Client: What surface of the target does this nanobody cover?

Consultant: It covers a short strand, parts of the helices on either side, and the C-terminal tail of a VRR-NUC domain-containing protein. All structures and outcomes here are predicted, and none rests on a binding measurement.

Client: Here is the target sequence: MRTEKDIENYLKKKTKGLCLKFTSPGTIGVPDRIVVMNTGTFFVEVKAPGKKPRPSQVAMHKKIKEAGQHVWVVDSYESVDMALKEMENWV

And the starting nanobody, numbered sequentially along its chain: QLQLVESGGGLVQAGGSMRLSCAASRNINDKTWGWHRQAPGKQRELVAKIYPKYHGYADSVKGRFTISRDNTKNTVYLQMNSLKVEDTAVYYCAATNKNLFFGYWGQGTQVTVSS

Predicted complex (target, then binder):
């Protein structure tokens, strides 16, 4: 059975660029990872299979989007692959 | 669920203009919209995106295409000016799902630019 850590490790392995841990002391709900690629810098929230972001994370995702950036929520190897493909084509 | 219906495609001469529309079956103010296109033999590409105050464009269409939204009609538009033969493609309207991927798609509308 795949765990949140398995999904995160897969994201790190498949990223063609940097996949850095993101923390913001004093701020709740920030995404787990920053992905830095030639097309840009992206935020990724990693969840165990079938799990959803917590309310504090959803609120933060909205703030990030309101500031003009995007967040992907991944909970499977397939969703990681899809997110990385969208990032490669992001405008 | 959410349904998206594109309209406005067709045949246009190079240098011409065309406006695509995408009507949503419900209010989608909390979602990012994207216009994608797929030319024959090519992968689908995102050409324009919009969230309430921010938008982005692929380099190949900057200055020529404009995305906009009318929240009172739950409709998103793509104004395409100075059209080129290489803009010929099926154009798809899409909106983000709960995981923030483009997961809701319209049926597509053909745009054909003749020289």
């Amino acid at each position: 059975m795949r765990t949140e850590k398995d999904i995160e490790n897969y994201l790190k392995k498949k990223t063609k660029g940097l996949c850095l841990k993101f923390t913001s002391p004093g701020t709740i709900g920030v995404p787990d990872r920053i992905v830095v690629m030639n097309t840009g810098t992206f935020f990724v929230e990693v969840k165990a299979p079938g799990k959803k972001p917590r309310p504090s994370q959803v609120a933060m995702h909205k703030k990030i989007k309101e500031a003009g950036q995007h967040v992907w929520v991944v909970d499977s190897y397939e969703s990681v692959d899809m997110a990385l493909k969208e990032m490669e084509n992001w405008v | 669920q959410l349904q998206l219906v594109e309209s406005g495609g067709g045949l246009v001469q190079a240098g011409g203009s065309m406006r695509l529309s995408c009507a949503a079956s419900r209010n989608i103010n909390d979602k990012t919209w994207g216009w994608h296109r797929q030319a024959p033999g090519k992968q689908r590409e995102l050409v324009a995106k919009i969230y309430p105050k921010y938008h982005g464009y692929a380099d190949s269409v900057k200055g020529r295409f404009t995305i906009s939204r009318d929240n009172t009609k739950n409709t998103v538009y793509l104004q395409m000016n100075s059209l080129k033969v290489e803009d010929t493609a099926v154009y798809y309207c899409a909106a983000t799902n709960k995981n923030l991927f483009f997961g809701y798609w319209g049926q597509g509308t053909q745009v054909t630019v003749s020289s």

How do they meet?

Consultant: In the binder's CDR3, N99 and L100 lie along the target strand from H70 to V73, while F101 and F102 reach the helix bearing E86. In CDR2, Y51 and Y54 cover target K65 to G68. K49 and the framework's L46 meet the target's tail, W90 and V91. Each mutant is made from the best design so far, the baseline, and compared with it.

Client: What about K to Y at position 49 with Y to V at position 57?

Consultant: K49 rests against the tail and hydrogen bonds to the backbone of target V91, which Y57 only grazes. This mutant is a poorer predicted binder, with no reliable placement on the target. Losing the lysine's hydrogen bond may contribute, but either mutation could be responsible.

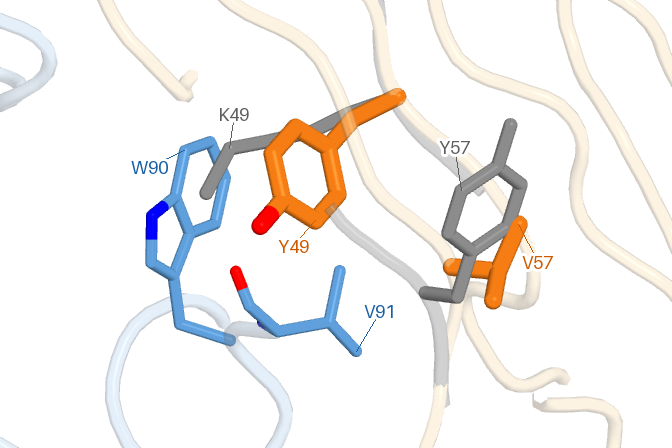
K to Y at position 49 and Y to V at position 57, overlaid on the baseline pose, with old side chains gray, new ones orange, and target W90 and V91 blue. Each close-up shows one of several predicted models, with close polar atoms joined by dashes; the discussion ignores those that don't recur across predictions.

Client: And P to D at position 52?

Consultant: This CDR2 proline has no lasting contact with the target. The modelled interaction gets weaker and the pose becomes uncertain. Contacts don't explain why, and the start remains the baseline.

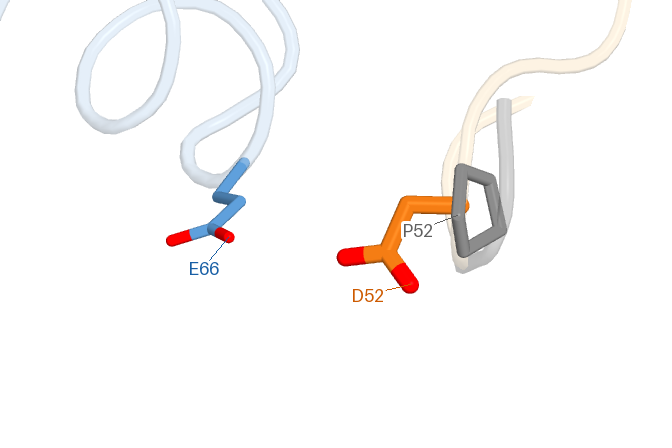
P to D at position 52, overlaid on the baseline pose near target E66.

Client: What does F to N at position 101 do?

Consultant: F101 sits against target W72, S79, M82, A83 and E86. The mutation is predicted to strengthen binding greatly, so it enters the baseline. N101 touches M82 and hydrogen bonds to E86, while binder N99 gains hydrogen bonds to target D75 and the V73 backbone. These polar contacts may outweigh the lost ring packing here.

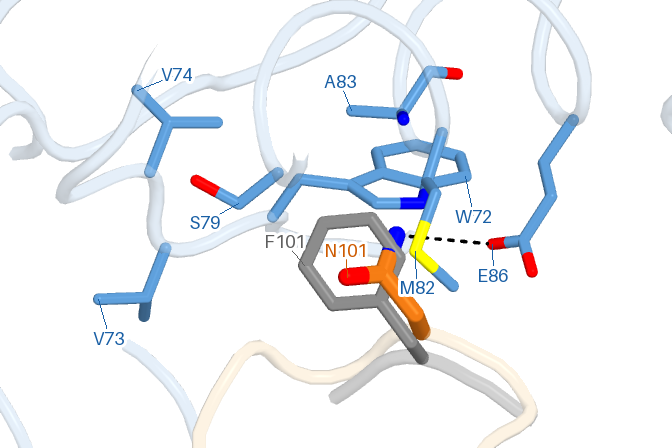
F to N at position 101, with target W72, S79, M82, A83 and E86.

Client: Suppose we combine D to Y at position 30, G to K at position 56 and N to Q at position 101.

Consultant: D30 brushes target K65, G56 brushes V91, and N101 has its contacts with M82 and E86. The combination is expected to reduce affinity sharply, and no dependable pose emerges. Glutamine may be too long to keep the E86 bond, though its effect can't be separated from the others.

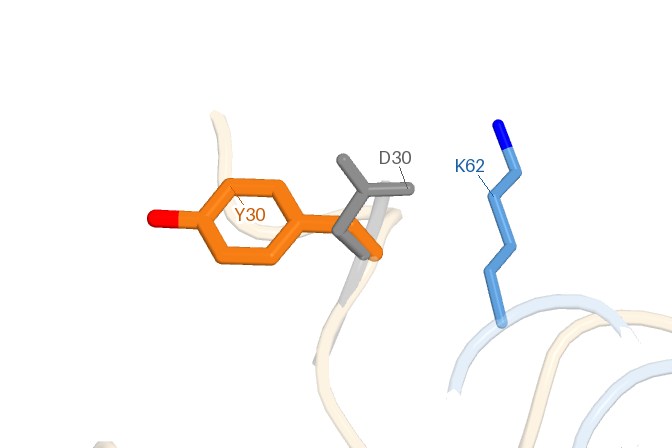
D to Y at position 30, overlaid on the baseline pose near target K62.

Client: How about Y to N at position 54?

Consultant: Y54 lies over target E66, A67 and G68, where a helix ends. The mutant is a far poorer predicted binder and can't be placed with confidence. This baseline may depend on the broad ring to seat CDR2.

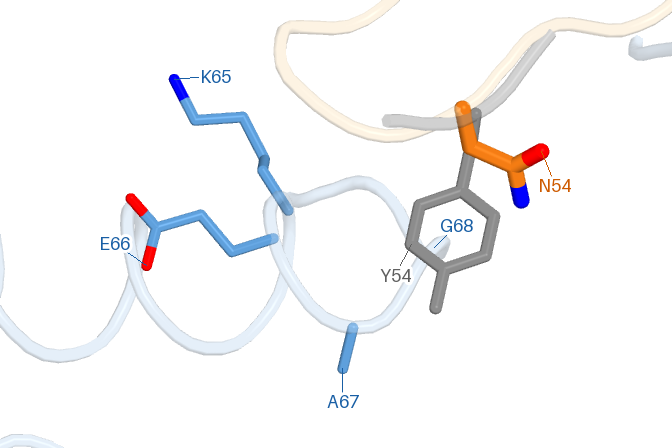
Y to N at position 54, overlaid on the baseline pose beside target K65 to G68.

Client: And Y to G at position 54, T to P at position 96 and F to H at position 102?

Consultant: Y54 covers that helix end, and T96 skims target H70. F102 leans on target W90, with its backbone hydrogen bonded to E86. The modelled interaction gets much weaker, leaving the pose unresolved. Lost aromatic packing or a proline distorting CDR3 could each be the cause.

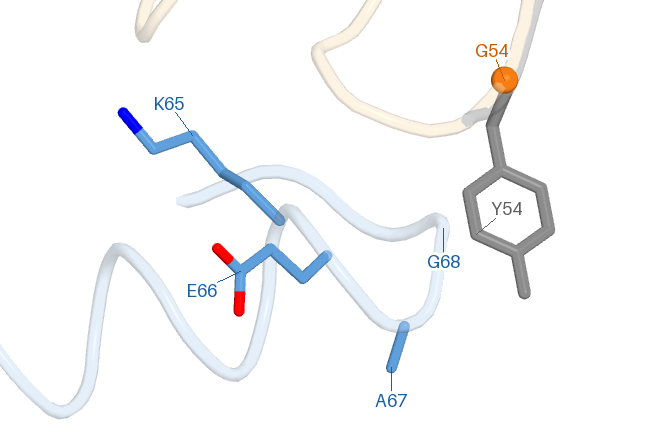
Y to G at position 54, overlaid on the baseline pose beside target K65 to G68.

Client: What happens with L to I at position 100?

Consultant: L100 contacts target V71 and V73, and its backbone hydrogen bonds to H70. Isoleucine is predicted to weaken binding greatly, so the baseline stands. There is no trustworthy pose, but branching right next to the backbone may hinder a close approach to the target strand.

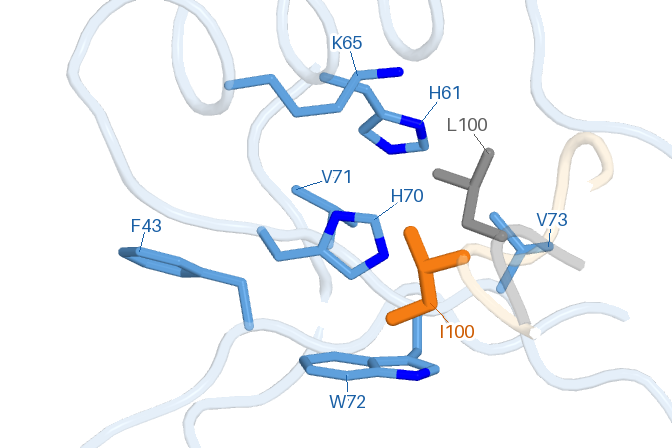
L to I at position 100, overlaid on the baseline pose along target H70 to V73.

Client: What about H to T at position 55 with N to F at position 101?

Consultant: H55, in CDR2, has no stable target contact, while N101 meets M82 and E86. This is a better predicted binder and becomes the baseline. F101 regains its broad packing, and binder N99 gives up its added hydrogen bonds. The design now differs from the start only by T55, which points to threonine as the benefit, although it makes no steady contact that would explain it.

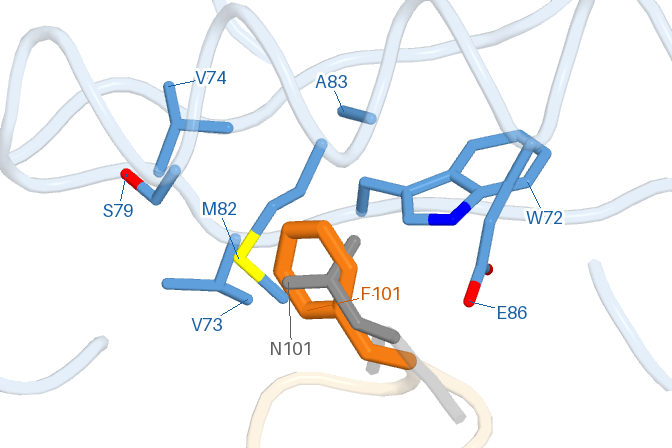
N to F at position 101, with target W72, S79, M82, A83 and E86.

Client: And L to G at position 100?

Consultant: Here L100 touches target V71 and keeps its backbone bond to H70. Glycine is expected to enhance affinity greatly and is carried forward. Its backbone hydrogen bonds to both H70 and W72. Removing the side chain probably lets the loop fit closer to the strand, which also agrees with the isoleucine result.

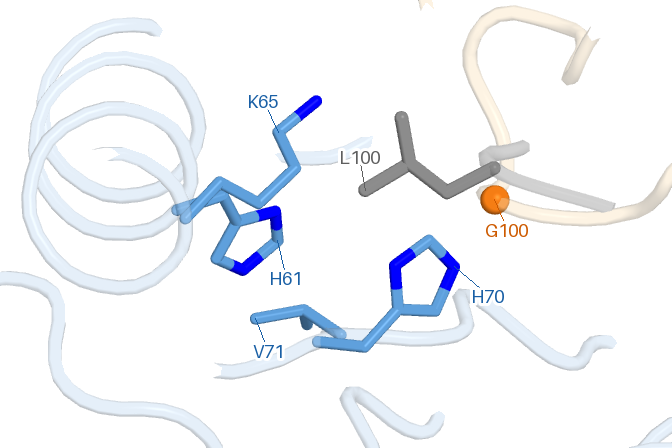
L to G at position 100, with target H61, K65, H70 and V71.

Client: How does Y to R at position 51 fare with F to H at position 102?

Consultant: Y51 rests on target K65 and E66, and F102 on W90. The modelled interaction gets far weaker, with no convincing pose. Arginine may be repelled by K65, and the more polar histidine may suit W90 less well, but neither mutation is seen alone.

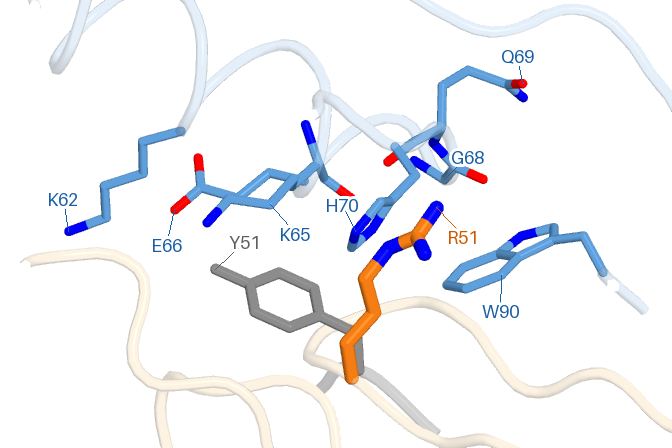
Y to R at position 51, overlaid on the baseline pose near target K62, K65, E66 and H70.

Client: What about N to I at position 29?

Consultant: N29, in CDR1, makes no persistent contact with the target. Predicted binding is about the same, and the mutation isn't kept. Isoleucine finds no partner either, which probably explains the indifference.

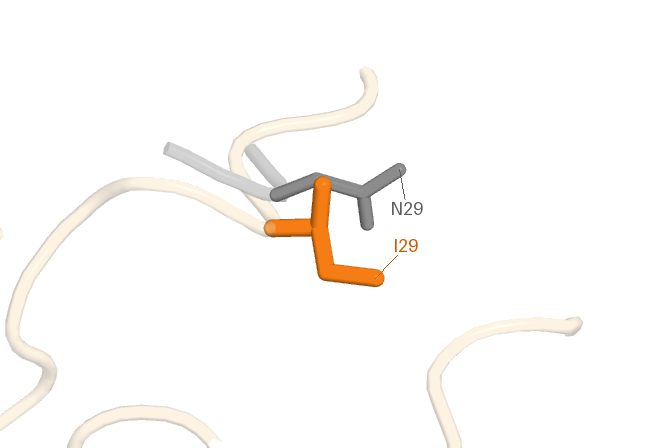
N to I at position 29, with no target residue close enough to draw.

Client: And K to N at position 31?

Consultant: K31 is another CDR1 residue without a steady target contact. Expected affinity hardly changes, so the baseline stays. N31 remains unengaged, and although binder D30 gains a salt bridge to target K62, that brings no evident benefit.

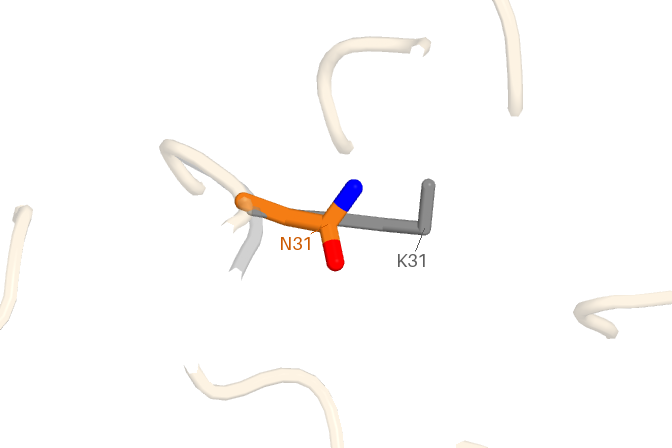
K to N at position 31, with no target residue within drawing range.

Client: What of F to I at position 101 with F to Y at position 102?

Consultant: F101 covers target W72, S79, M82 and A83, while F102 meets W90 and bonds to E86 through its backbone. The pair is predicted to weaken binding. Both new side chains touch E86, and Y102 retains the old contacts, but I101 no longer reaches W72. Losing that aromatic contact is a plausible cause, though the tyrosine may share responsibility.

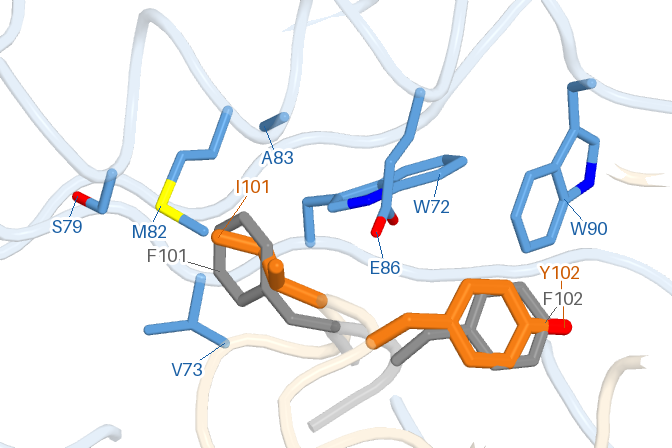
F to I at position 101 and F to Y at position 102, with target W72, M82, E86 and W90.

Client: What does P to D at position 52 do on this baseline?

Consultant: P52 again has no lasting target contact. This time the modelled interaction is essentially unchanged, and the baseline is retained. D52 has no steady partner, while binder Y54 gains a hydrogen bond to the target E66 backbone and Y51 loses contact with E66. Perhaps the rest of the interface now tolerates a small CDR2 shift better.

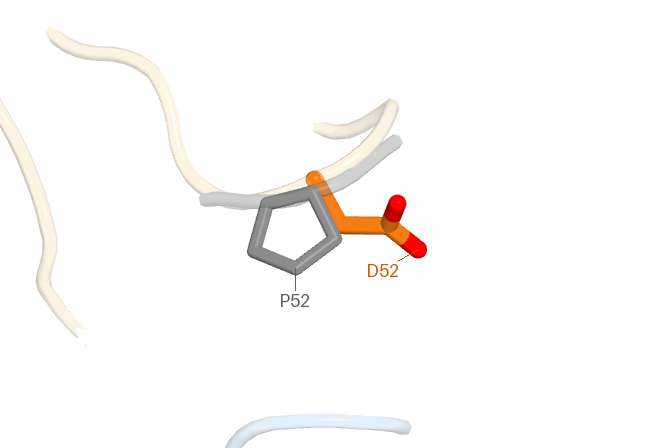
P to D at position 52, with no target residue near enough to show.

Client: And K to I at position 49?

Consultant: K49 lies against target W90 and V91 and hydrogen bonds to the V91 backbone. The mutation is expected to reduce affinity. Isoleucine keeps the packing, but its side chain can't donate that bond. Binder Y51 shifts toward target G68, Q69 and H70, and G100 loses its bond to W72, so the lysine may help align the wider interface.

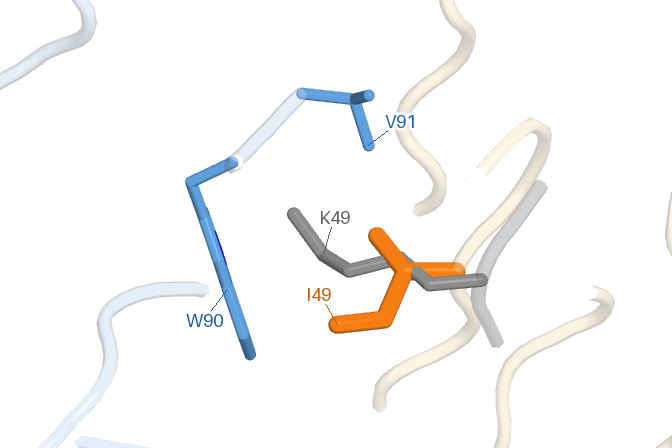
K to I at position 49, with target W90 and V91.

Client: Consider K to E at position 53, Y to N at position 54 and F to W at position 102.

Consultant: K53 has no stable target contact, Y54 covers A67 and G68, and F102 meets W90. Predicted affinity stays about level, so none is adopted. N54 touches G68 and hydrogen bonds to the E66 backbone, W102 contacts E86 and W90, and binder P52 reaches E66. Asparagine at 54 is costly alone on an earlier baseline, so the newer baseline or the accompanying mutations may compensate.

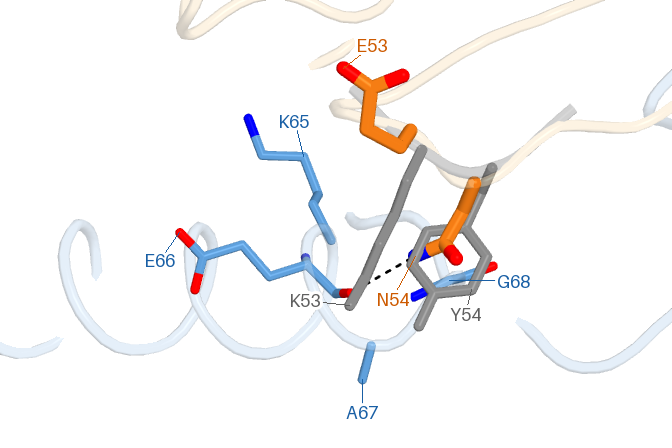
Y to N at position 54 and K to E at position 53, with target K65 to G68.

Client: What about W to V at position 33, P to D at position 52 and K to E at position 98?

Consultant: Neither W33 in CDR1 nor P52 holds a target contact, but K98 in CDR3 sits near the target's own K52, a like charge. The modelled interaction gets stronger, and all three enter the baseline. None of the new residues makes a steady contact, and Y51 and Y54 shift as they do with D52 alone. Since that single mutation is neutral here, relief of charge repulsion is a reasonable explanation, though V33 or the combination could also matter.

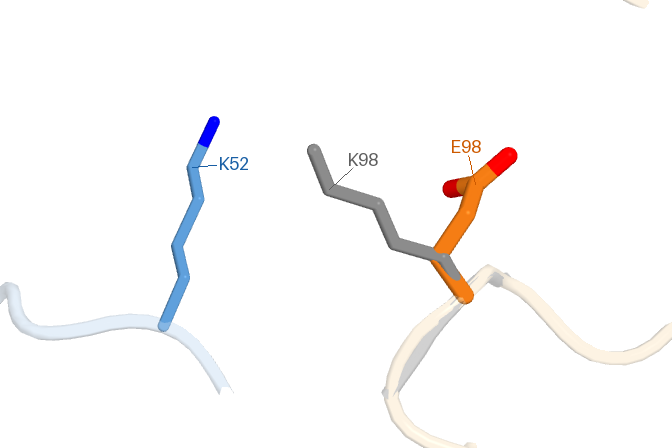
K to E at position 98, with target K52.

Client: Which design ranks highest overall?

Consultant: That last mutant, a far better predicted binder than the start, with a confidently modelled interface. It carries V33, D52, T55, E98 and G100: QLQLVESGGGLVQAGGSMRLSCAASRNINDKTVGWHRQAPGKQRELVAKIYDKYTGYADSVKGRFTISRDNTKNTVYLQMNSLKVEDTAVYYCAATNENGFFGYWGQGTQVTVSS

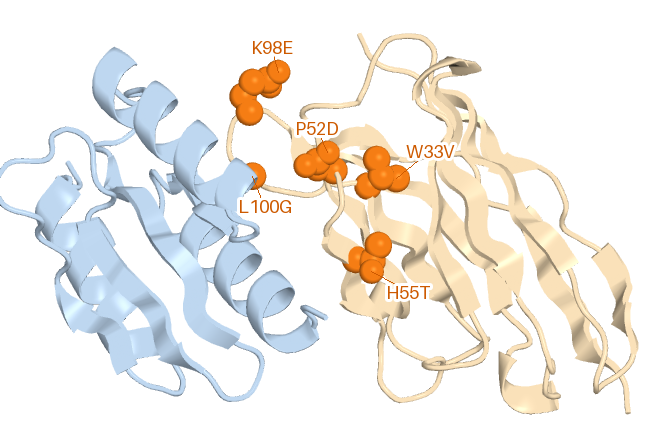
The whole final complex, with the target pale blue, the binder pale orange, and side chains that differ from the start as orange spheres.

Client: So what does this target want from a binder?

Consultant: The predictions favor a CDR3 backbone lying close along the target strand, with N99 bonding to V73 and glycine at 100 bonding to H70 and W72. Beside it, they favor phenylalanine at 101 spanning target W72 and the neighboring helix, although asparagine offers a polar alternative in one setting. Position 102 appears to suit a large aromatic ring against target W90.

At the tail, they favor lysine at 49, which both packs and hydrogen bonds, alongside the hydrophobic L46. Tyrosines at 51 and 54 cover the target's helix end. Away from direct contacts, threonine at 55 is favored, and avoiding positive charge at 98 may help.

They disfavor isoleucine at 100 or 49, and shrinking Y54 is risky. Histidine at 102, arginine at 51, and isoleucine or glutamine at 101 also deserve caution, though each appears only alongside other mutations in poorer predicted binders.